The target was an ABM domain-containing protein from a Chloroflexota bacterium: MAIARQTVVRHLPGAAKKVEDVLDRLEAHYATFPGYMFGFRYQPTDDAGEMGRIALWRSLADADHAAQQTHTIALRAELNSLIHEKHIERVLEIRGKPQKLLGL

The starting binder was an antibody Fv, numbered here sequentially along each chain: VH: EVQLVQSGPEVKKPGASIKVSCRASGYTADLIFITWVRQAPGQGLEWMGWIVPQDDKTNSAQKFQGRVTMTTDTSTSTAYMEVRSLRSDDTAVYYCARLEVYFDTGSWDDYWGQGTLVTVSS VL: DIVMTQSPLSLPVTLGQPASISCRSSRGLVDPFGIGFLNWFQQRPGQSPRRLIHNMSKRDSGVPDRFSGSGSRTDFTLKISRVEAEDVGVYYCMQDLQDPHTFGQGTKVEIK

Folding the sequences together gives this model.
Amino acid sequence: MAIARQTVVRHLPGAAKKVEDVLDRLEAHYATFPGYMFGFRYQPTDDAGEMGRIALWRSLADADHAAQQTHTIALRAELNSLIHEKHIERVLEIRGKPQKLLGL
Amino acid sequence: EVQLVQSGPEVKKPGASIKVSCRASGYTADLIFITWVRQAPGQGLEWMGWIVPQDDKTNSAQKFQGRVTMTTDTSTSTAYMEVRSLRSDDTAVYYCARLEVYFDTGSWDDYWGQGTLVTVSS
Amino acid sequence: DIVMTQSPLSLPVTLGQPASISCRSSRGLVDPFGIGFLNWFQQRPGQSPRRLIHNMSKRDSGVPDRFSGSGSRTDFTLKISRVEAEDVGVYYCMQDLQDPHTFGQGTKVEIK
């Protein structure tokens, strides 16, 4: 059953670019594993200190397998050195009737 | 600088268990993983898995799952690796190591324990 | 599991001459940022392993500049530009892209 995984951080002052780099390296790493569908970084339009990413996985088991990898854990440790508190991870059940958008 | 000192060599019979210790000293603040690697006599290196001392998370290669337990004692900065139900093909030198690489953060040297020879024979 | 294949498995060398060791992976090890998840280790007789090269081509601290690493996607090379007596030992490539991390079979370097 497909799921979405969300990472939410609040970066330290001056660390925004380094956090973006770590999140993009996480994306590249996740893309090497089965079950990864797609993902993107985001920033709330009303909060310059928050940043995050969302990734879709074909199953929770696939997402968990990637989360347990050595390089994933190393990147998350690096991420935690650049943020006010530890990153927050959420697994989101996809609800409703998702529709495709032209141009994705 | 990190130093890793392991327990001494041991001889075991098939079916027994062995617990190898690895004490970390020196500058350990940046130590994310303690990694275990073994080497059978005359053979190559084999990655076994690791433990994250800060939160006791572990991962091991599938061939060892169910037989290997990795633990830490943070009060003594010591990692342990236990192999149960020993077989003769578990005869090897067992190493603990710090092997993680940090990209673009400067030089991150590896550190290895001296190795622990475990001999399994009847 | 990612399979790592080294060649040659035995490499007799002449002091002062170049030496080259190849390593091939069963999948690509270089990411879109150019990071190569390929390492080279040296194990001198009777000693613990020591990393020479990380990230495909970056020398670890204290590693002489006669050692260099290169490669692309699945094909990697360790070069010793001028072999010295202290270079005797077994050399291993290792991938750290995915768990389990896996080593090549090793290349034994010895002086002719």

The site was mostly helical. On one side, heavy-chain Phe33 and Trp50 covered target Thr70 and Ile73, while light-chain Asp99 hydrogen-bonded to target Gln69 and Thr70. On the other, light-chain loops lay along the target from Asp24 to Phe33.

All structures and effects were computed by comparing predicted interfaces, and none was measured. Each mutant was built on the best design so far, called the template.

With light-chain Ile35→Ser/His101→Ile, the first mutant came out behind in the prediction. Ile101 rested on target Thr70 as histidine had, and Ser35 only grazed target Ala28. The binder shifted, gaining heavy-chain salt bridges to target Glu78 and Lys86 but losing packing elsewhere on target Asp24, Ala28 and Thr70.

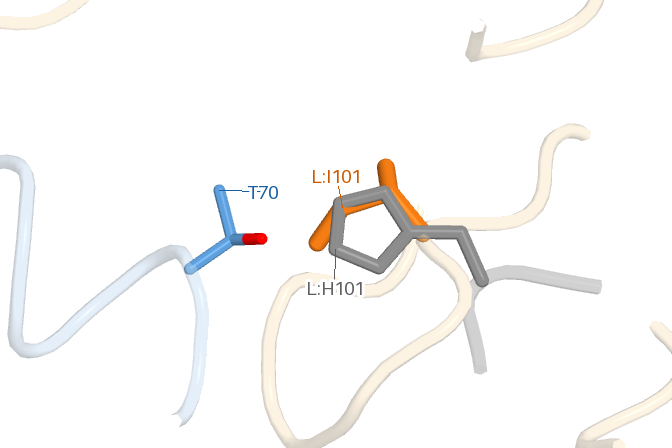
Light-chain His101→Ile is shown with the old side chain gray, the new one orange and target Thr70 blue. These views use one predicted model apiece and draw its polar contacts as dashes; the text follows the consensus of the predictions, so the two can differ.

Light-chain Phe33→Tyr/Asp99→Asn finished about level with the template, which was kept. In CDR-L1, Tyr33 gained a hydrogen bond to target Asp21 but gave up packing on target Asp24 and Ala28. In CDR-L3, Asn99 reached the backbone of target Gln68 while losing part of its contact with Thr70. Gains and losses may have cancelled.

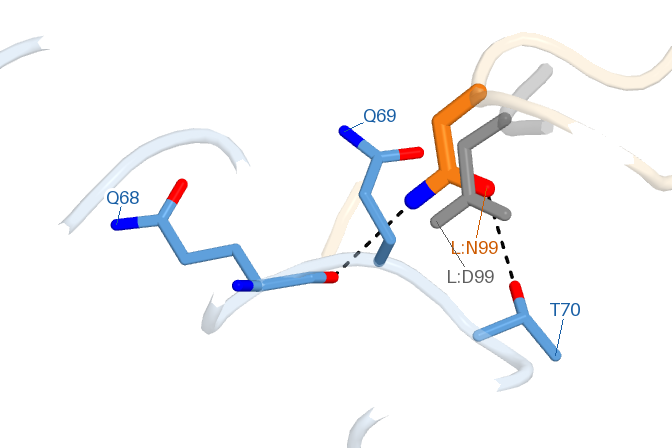
Light-chain Asp99→Asn is shown with target Gln68, Gln69 and Thr70.

Light-chain Asp99→His, made alone, fell behind. Histidine preserved the hydrogen bonds to target Gln69 and Thr70, but both it and heavy-chain Trp50 lost their packing against that threonine. The ring perhaps fitted this corner less neatly.

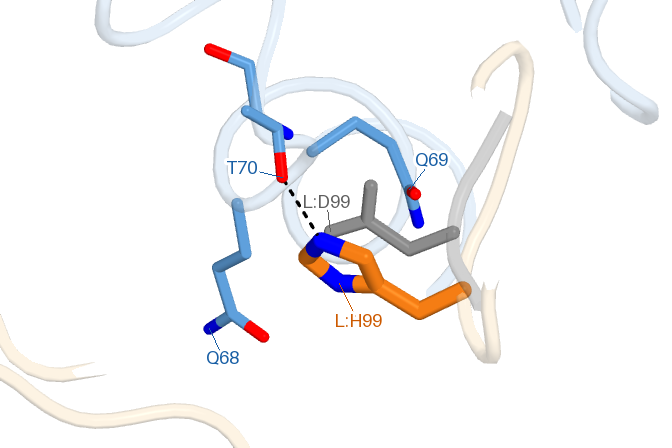
Light-chain Asp99→His appears beside target Gln68, Gln69 and Thr70.

Heavy-chain Phe103→Tyr with light-chain Asp99→Thr came out behind as well. Tyr103 lay against target His71 as before, its hydroxyl finding no target partner. Thr99 bonded to target Gln69 but let go of Thr70, a plausible source of the loss.

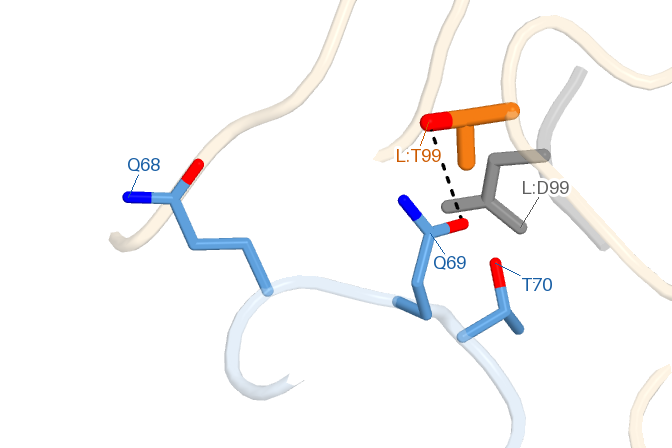
Light-chain Asp99→Thr is drawn with target Gln68, Gln69 and Thr70.

Light-chain Arg27→Ser/Asp99→Leu landed far behind, and the binder could not be placed reliably. Arg27 had bonded to the backbone of target Thr32, which serine may be too short to reach. Leucine's side chain could not replace aspartate's hydrogen bonding at target Thr70.

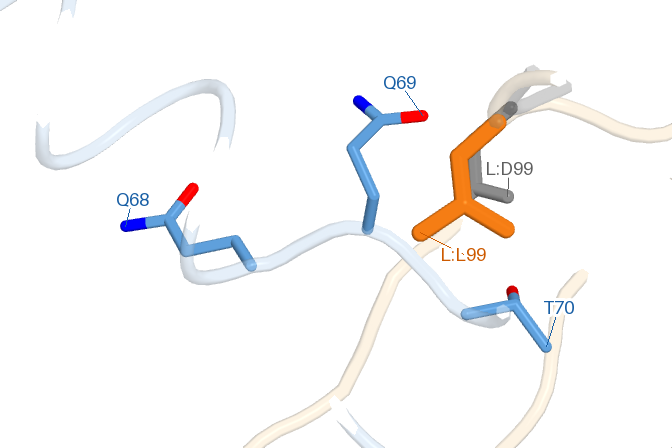
Light-chain Asp99→Leu is overlaid on the template's pose beside target Gln68, Gln69 and Thr70.

Heavy-chain Phe33→Trp with light-chain Phe37→Ile also came out far behind, with no dependable structure. The original rings had covered target Thr70 and Ile73, and target His71, respectively. Enlarging one and removing the other may have spoiled the fit around this helix.

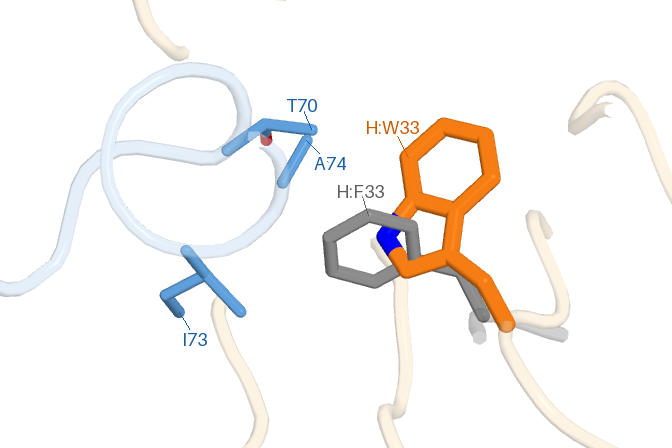
Heavy-chain Phe33→Trp is overlaid on the template's pose near target Thr70, Ile73 and Ala74.

Heavy-chain Ile32→Trp/Phe33→Ile/Trp50→Gln with light-chain Gln98→Val trailed the template. Trp32 still met target Ala77, but Ile33 touched target Ala74 instead of Thr70 and Ile73. Gln50 lost the hydrogen bond to target Thr70, and Val98 those to target Thr32. New contacts nearby apparently did not compensate.

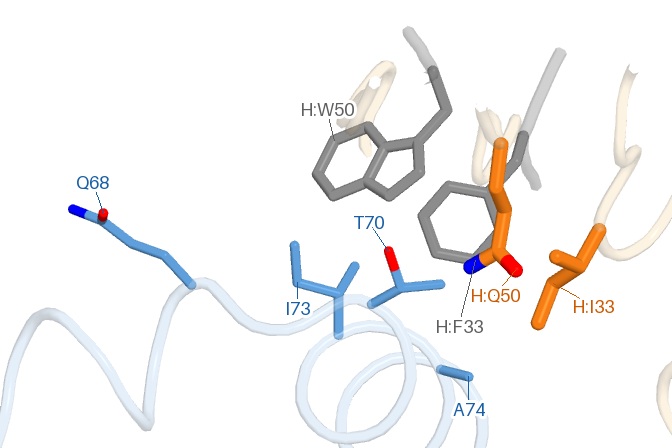
Heavy-chain Trp50→Gln/Phe33→Ile is shown with target Gln68, Thr70, Ile73 and Ala74.

Heavy-chain Phe33→Ser with light-chain Leu97→Pro fell far behind, leaving the binding geometry uncertain. Serine removed the ring over target Thr70 and Ile73. Leu97 had only brushed target His29, but proline restricts the backbone and might have distorted CDR-L3.

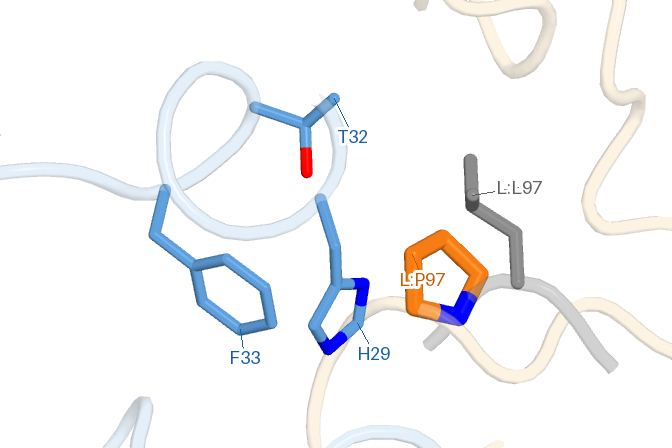
Light-chain Leu97→Pro appears with target His29, Thr32 and Phe33.

Heavy-chain Phe33→His with light-chain Pro32→Ile/Phe37→Ser/Gln98→Tyr came out far behind, again without a trustworthy complex. The replaced residues had touched both sides of the site, including target Ala28, Thr32, Thr70 and His71, so no single change could be blamed.

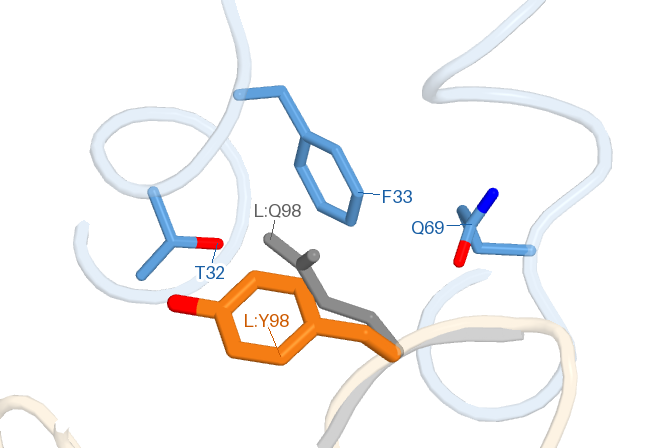
Light-chain Gln98→Tyr is overlaid on the template's pose beside target Thr32, Phe33 and Gln69.

Heavy-chain Ile32→Tyr with light-chain Phe37→Gly ended far behind, its placement unresolved. Tyrosine added bulk where isoleucine had met target Ala77, and glycine removed the side chain that lay on target His71. Either crowding or a cavity could have been responsible.

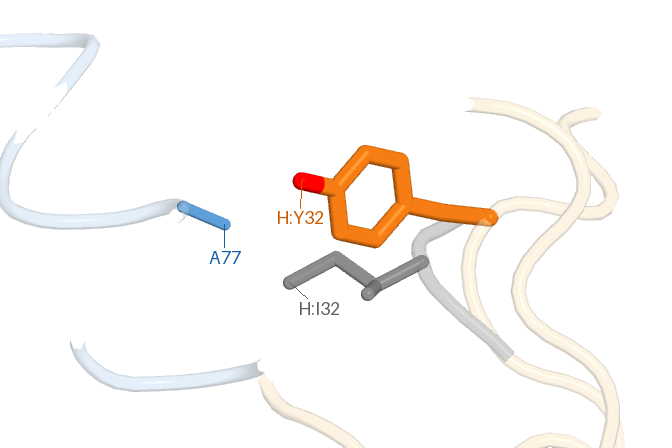
Heavy-chain Ile32→Tyr is overlaid on the template's pose near target Ala77.

Light-chain Phe37→Tyr/Gln98→Met came out ahead in the prediction and became the template. Tyr37 kept its ring against target His71 and added both packing and a hydrogen bond with target His29. Met98 gave up glutamine's bonds to target Thr32 but stayed on target Phe33, a suitable partner for a flexible, nonpolar side chain. Tyrosine's bridge between the histidines offered a likely explanation, though neither change was tested alone.

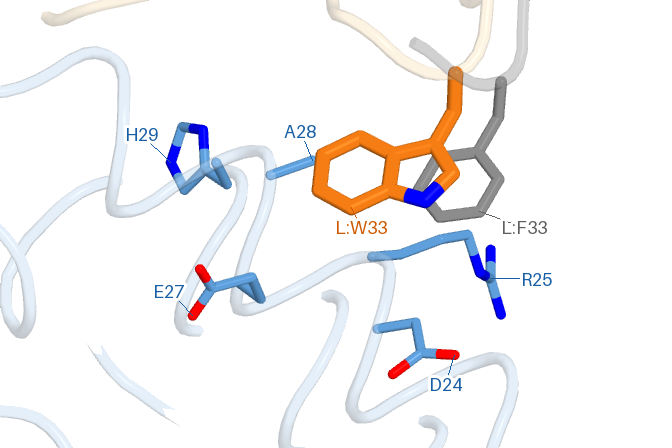

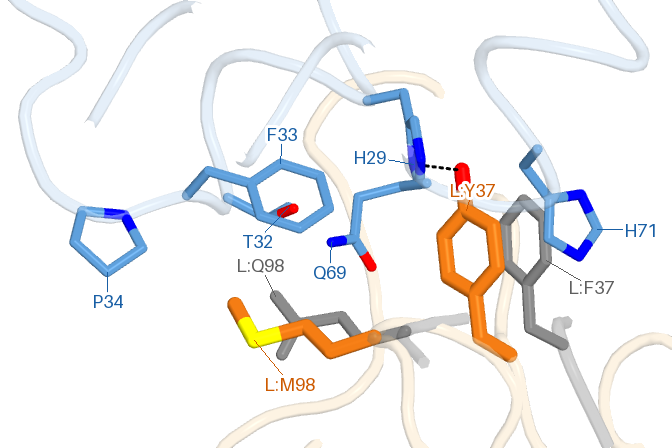

Light-chain Phe37→Tyr/Gln98→Met is shown with target His29, Thr32, Phe33 and His71.

Light-chain Phe33→Tyr, now without the change at position 99, moved ahead and was carried forward. The ring still lay on target Asp24 and Arg25, leaving Ala28, and it gained a hydrogen bond to target Asp21. A hydroxyl probably suited this charged edge of the site.

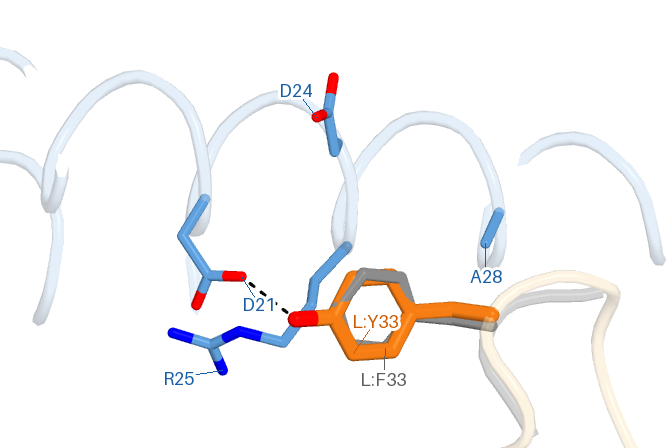
Light-chain Phe33→Tyr appears with target Asp21, Asp24, Arg25 and Ala28.

Heavy-chain Asp110→Tyr with light-chain Arg27→Tyr/Ile35→Ser/Asp99→Asn came out ahead, and all four changes entered the template. Tyr27 retained the bond to the backbone of target Thr32 and added packing on target Thr32 and Pro34. Asn99, whose amide can donate hydrogen bonds, added the backbone of target Gln68 to its partners Gln69 and Thr70. Tyr110 and Ser35 made no lasting target contact. The gain plausibly came from Tyr27 or Asn99, but it could not be apportioned.

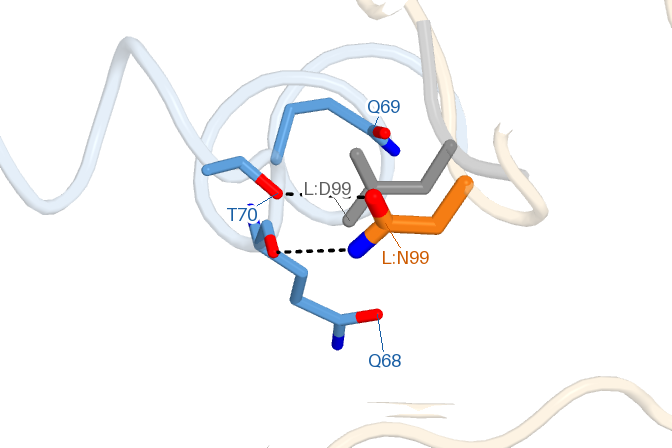
Light-chain Asp99→Asn is drawn beside target Gln68, Gln69 and Thr70.

Heavy-chain Phe33→Leu with light-chain Tyr37→Arg/Asp96→Ser/Asn99→Leu dropped far behind and gave no credible arrangement. The three light-chain residues had hydrogen-bonded to target His29, His71 and the Gln68 to Thr70 stretch, so much of the polar network was probably lost at once.

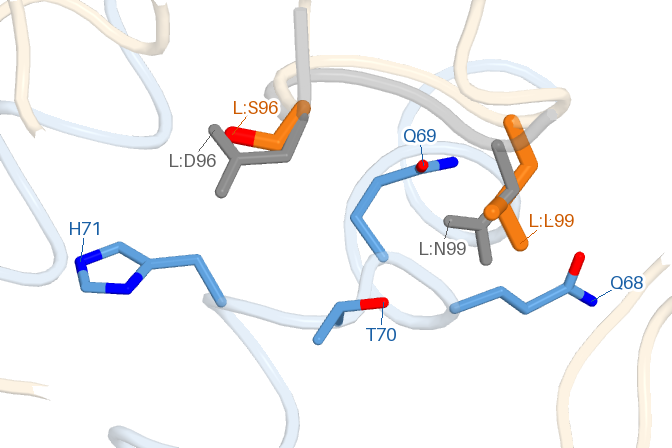
Light-chain Asn99→Leu/Asp96→Ser is shown with target Gln68, Gln69, Thr70 and His71.

Light-chain Tyr37→Trp/Leu97→Glu came out behind. Trp37 kept target His71 but lost His29, while Glu97 exchanged packing on target Thr32 and Phe33 for a hydrogen bond to Thr32. That bond apparently did not repay the losses.

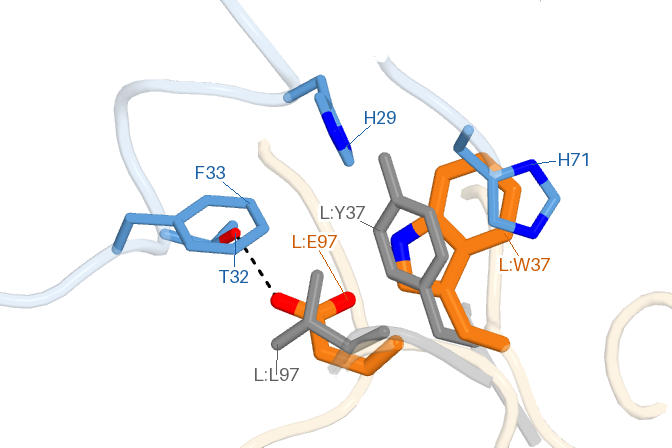
Light-chain Tyr37→Trp/Leu97→Glu appears with target His29, Thr32, Phe33 and His71.

Heavy-chain Leu31→Met with light-chain Met98→Tyr finished behind the template. Met31 still covered target Ile73, Ala74 and Ala77, and Tyr98 still met target Phe33, Pro34 and His65. The contacts did not explain this result.

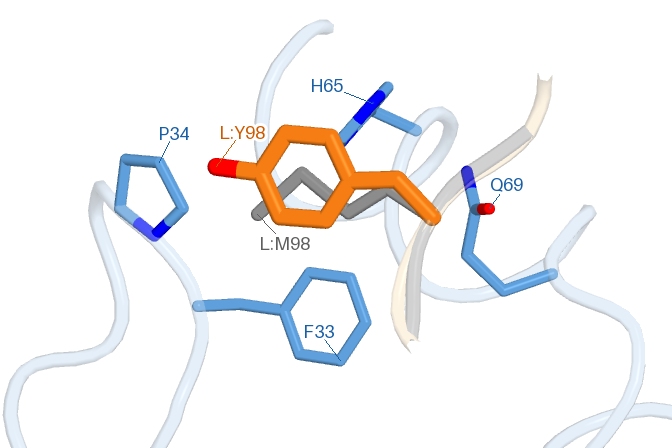
Light-chain Met98→Tyr is drawn with target Phe33, Pro34, His65 and Gln69.

Light-chain Pro32→Ala came out about even and was not adopted. Proline had rested on target Ala28 and Ala31, whereas alanine only skimmed Ala28. Light-chain Tyr33 regained a bond to target Asp21 that the template had lost, perhaps offsetting this.

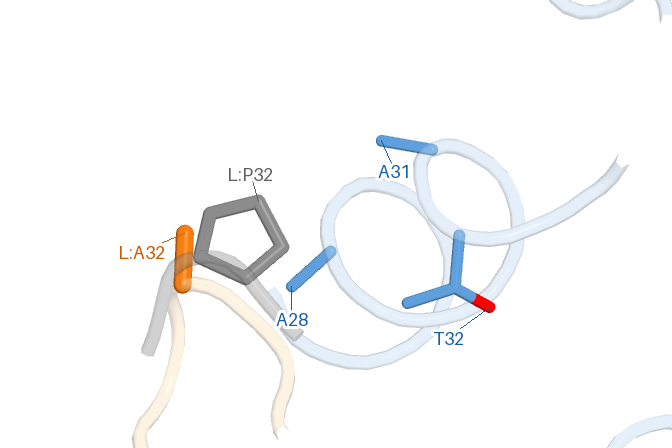
Light-chain Pro32→Ala is shown beside target Ala28, Ala31 and Thr32.

One comparison belongs earlier in this sequence, directly before light-chain Phe37→Tyr/Gln98→Met, when the starting binder was still the template. Heavy-chain Trp50→Tyr with light-chain Phe33→Trp/Leu97→Val/Asp99→Ser came out far behind, with no reliable placement. Trp50 and Asp99 had both hydrogen-bonded to target Thr70, and replacing them together may have undone that anchor.

The best design carried heavy-chain Asp110→Tyr and light-chain Arg27→Tyr/Phe33→Tyr/Ile35→Ser/Phe37→Tyr/Gln98→Met/Asp99→Asn. It came out far ahead of the start, with a confidently predicted interface: VH: EVQLVQSGPEVKKPGASIKVSCRASGYTADLIFITWVRQAPGQGLEWMGWIVPQDDKTNSAQKFQGRVTMTTDTSTSTAYMEVRSLRSDDTAVYYCARLEVYFDTGSWDYYWGQGTLVTVSS VL: DIVMTQSPLSLPVTLGQPASISCRSSYGLVDPYGSGYLNWFQQRPGQSPRRLIHNMSKRDSGVPDRFSGSGSRTDFTLKISRVEAEDVGVYYCMQDLMNPHTFGQGTKVEIK

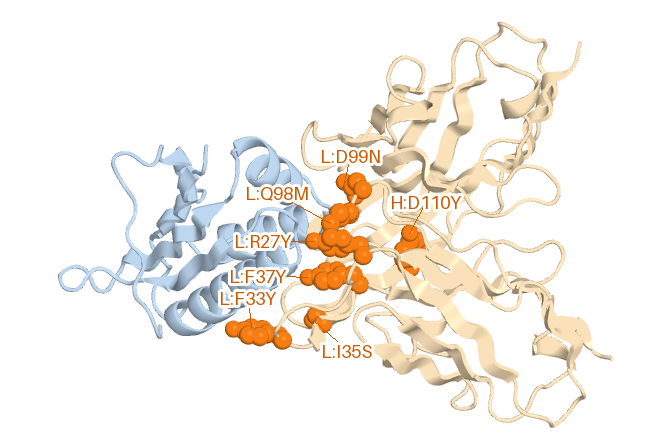
The whole final complex shows the target pale blue, the binder pale orange and the changed side chains as orange spheres.

The predictions favored surrounding target Thr70 and Ile73 with the rings of heavy-chain Phe33 and Trp50, with heavy-chain Leu31, Phe103 and Trp108 packing along the same helix. They favored polar partners there too: light-chain Asn99 and His101 at target Thr70, and light-chain Asp96 at target His71. Light-chain tyrosines suited position 37, between target His29 and His71, position 33, at the charged edge, and position 27, over target Thr32 and Pro34. Target Phe33 was best served by nonpolar light-chain Leu97 and Met98. The changes to avoid, though seen only in combinations, were replacing heavy-chain Phe33 or Trp50, removing the ring at light-chain 37, and putting leucine at light-chain 99.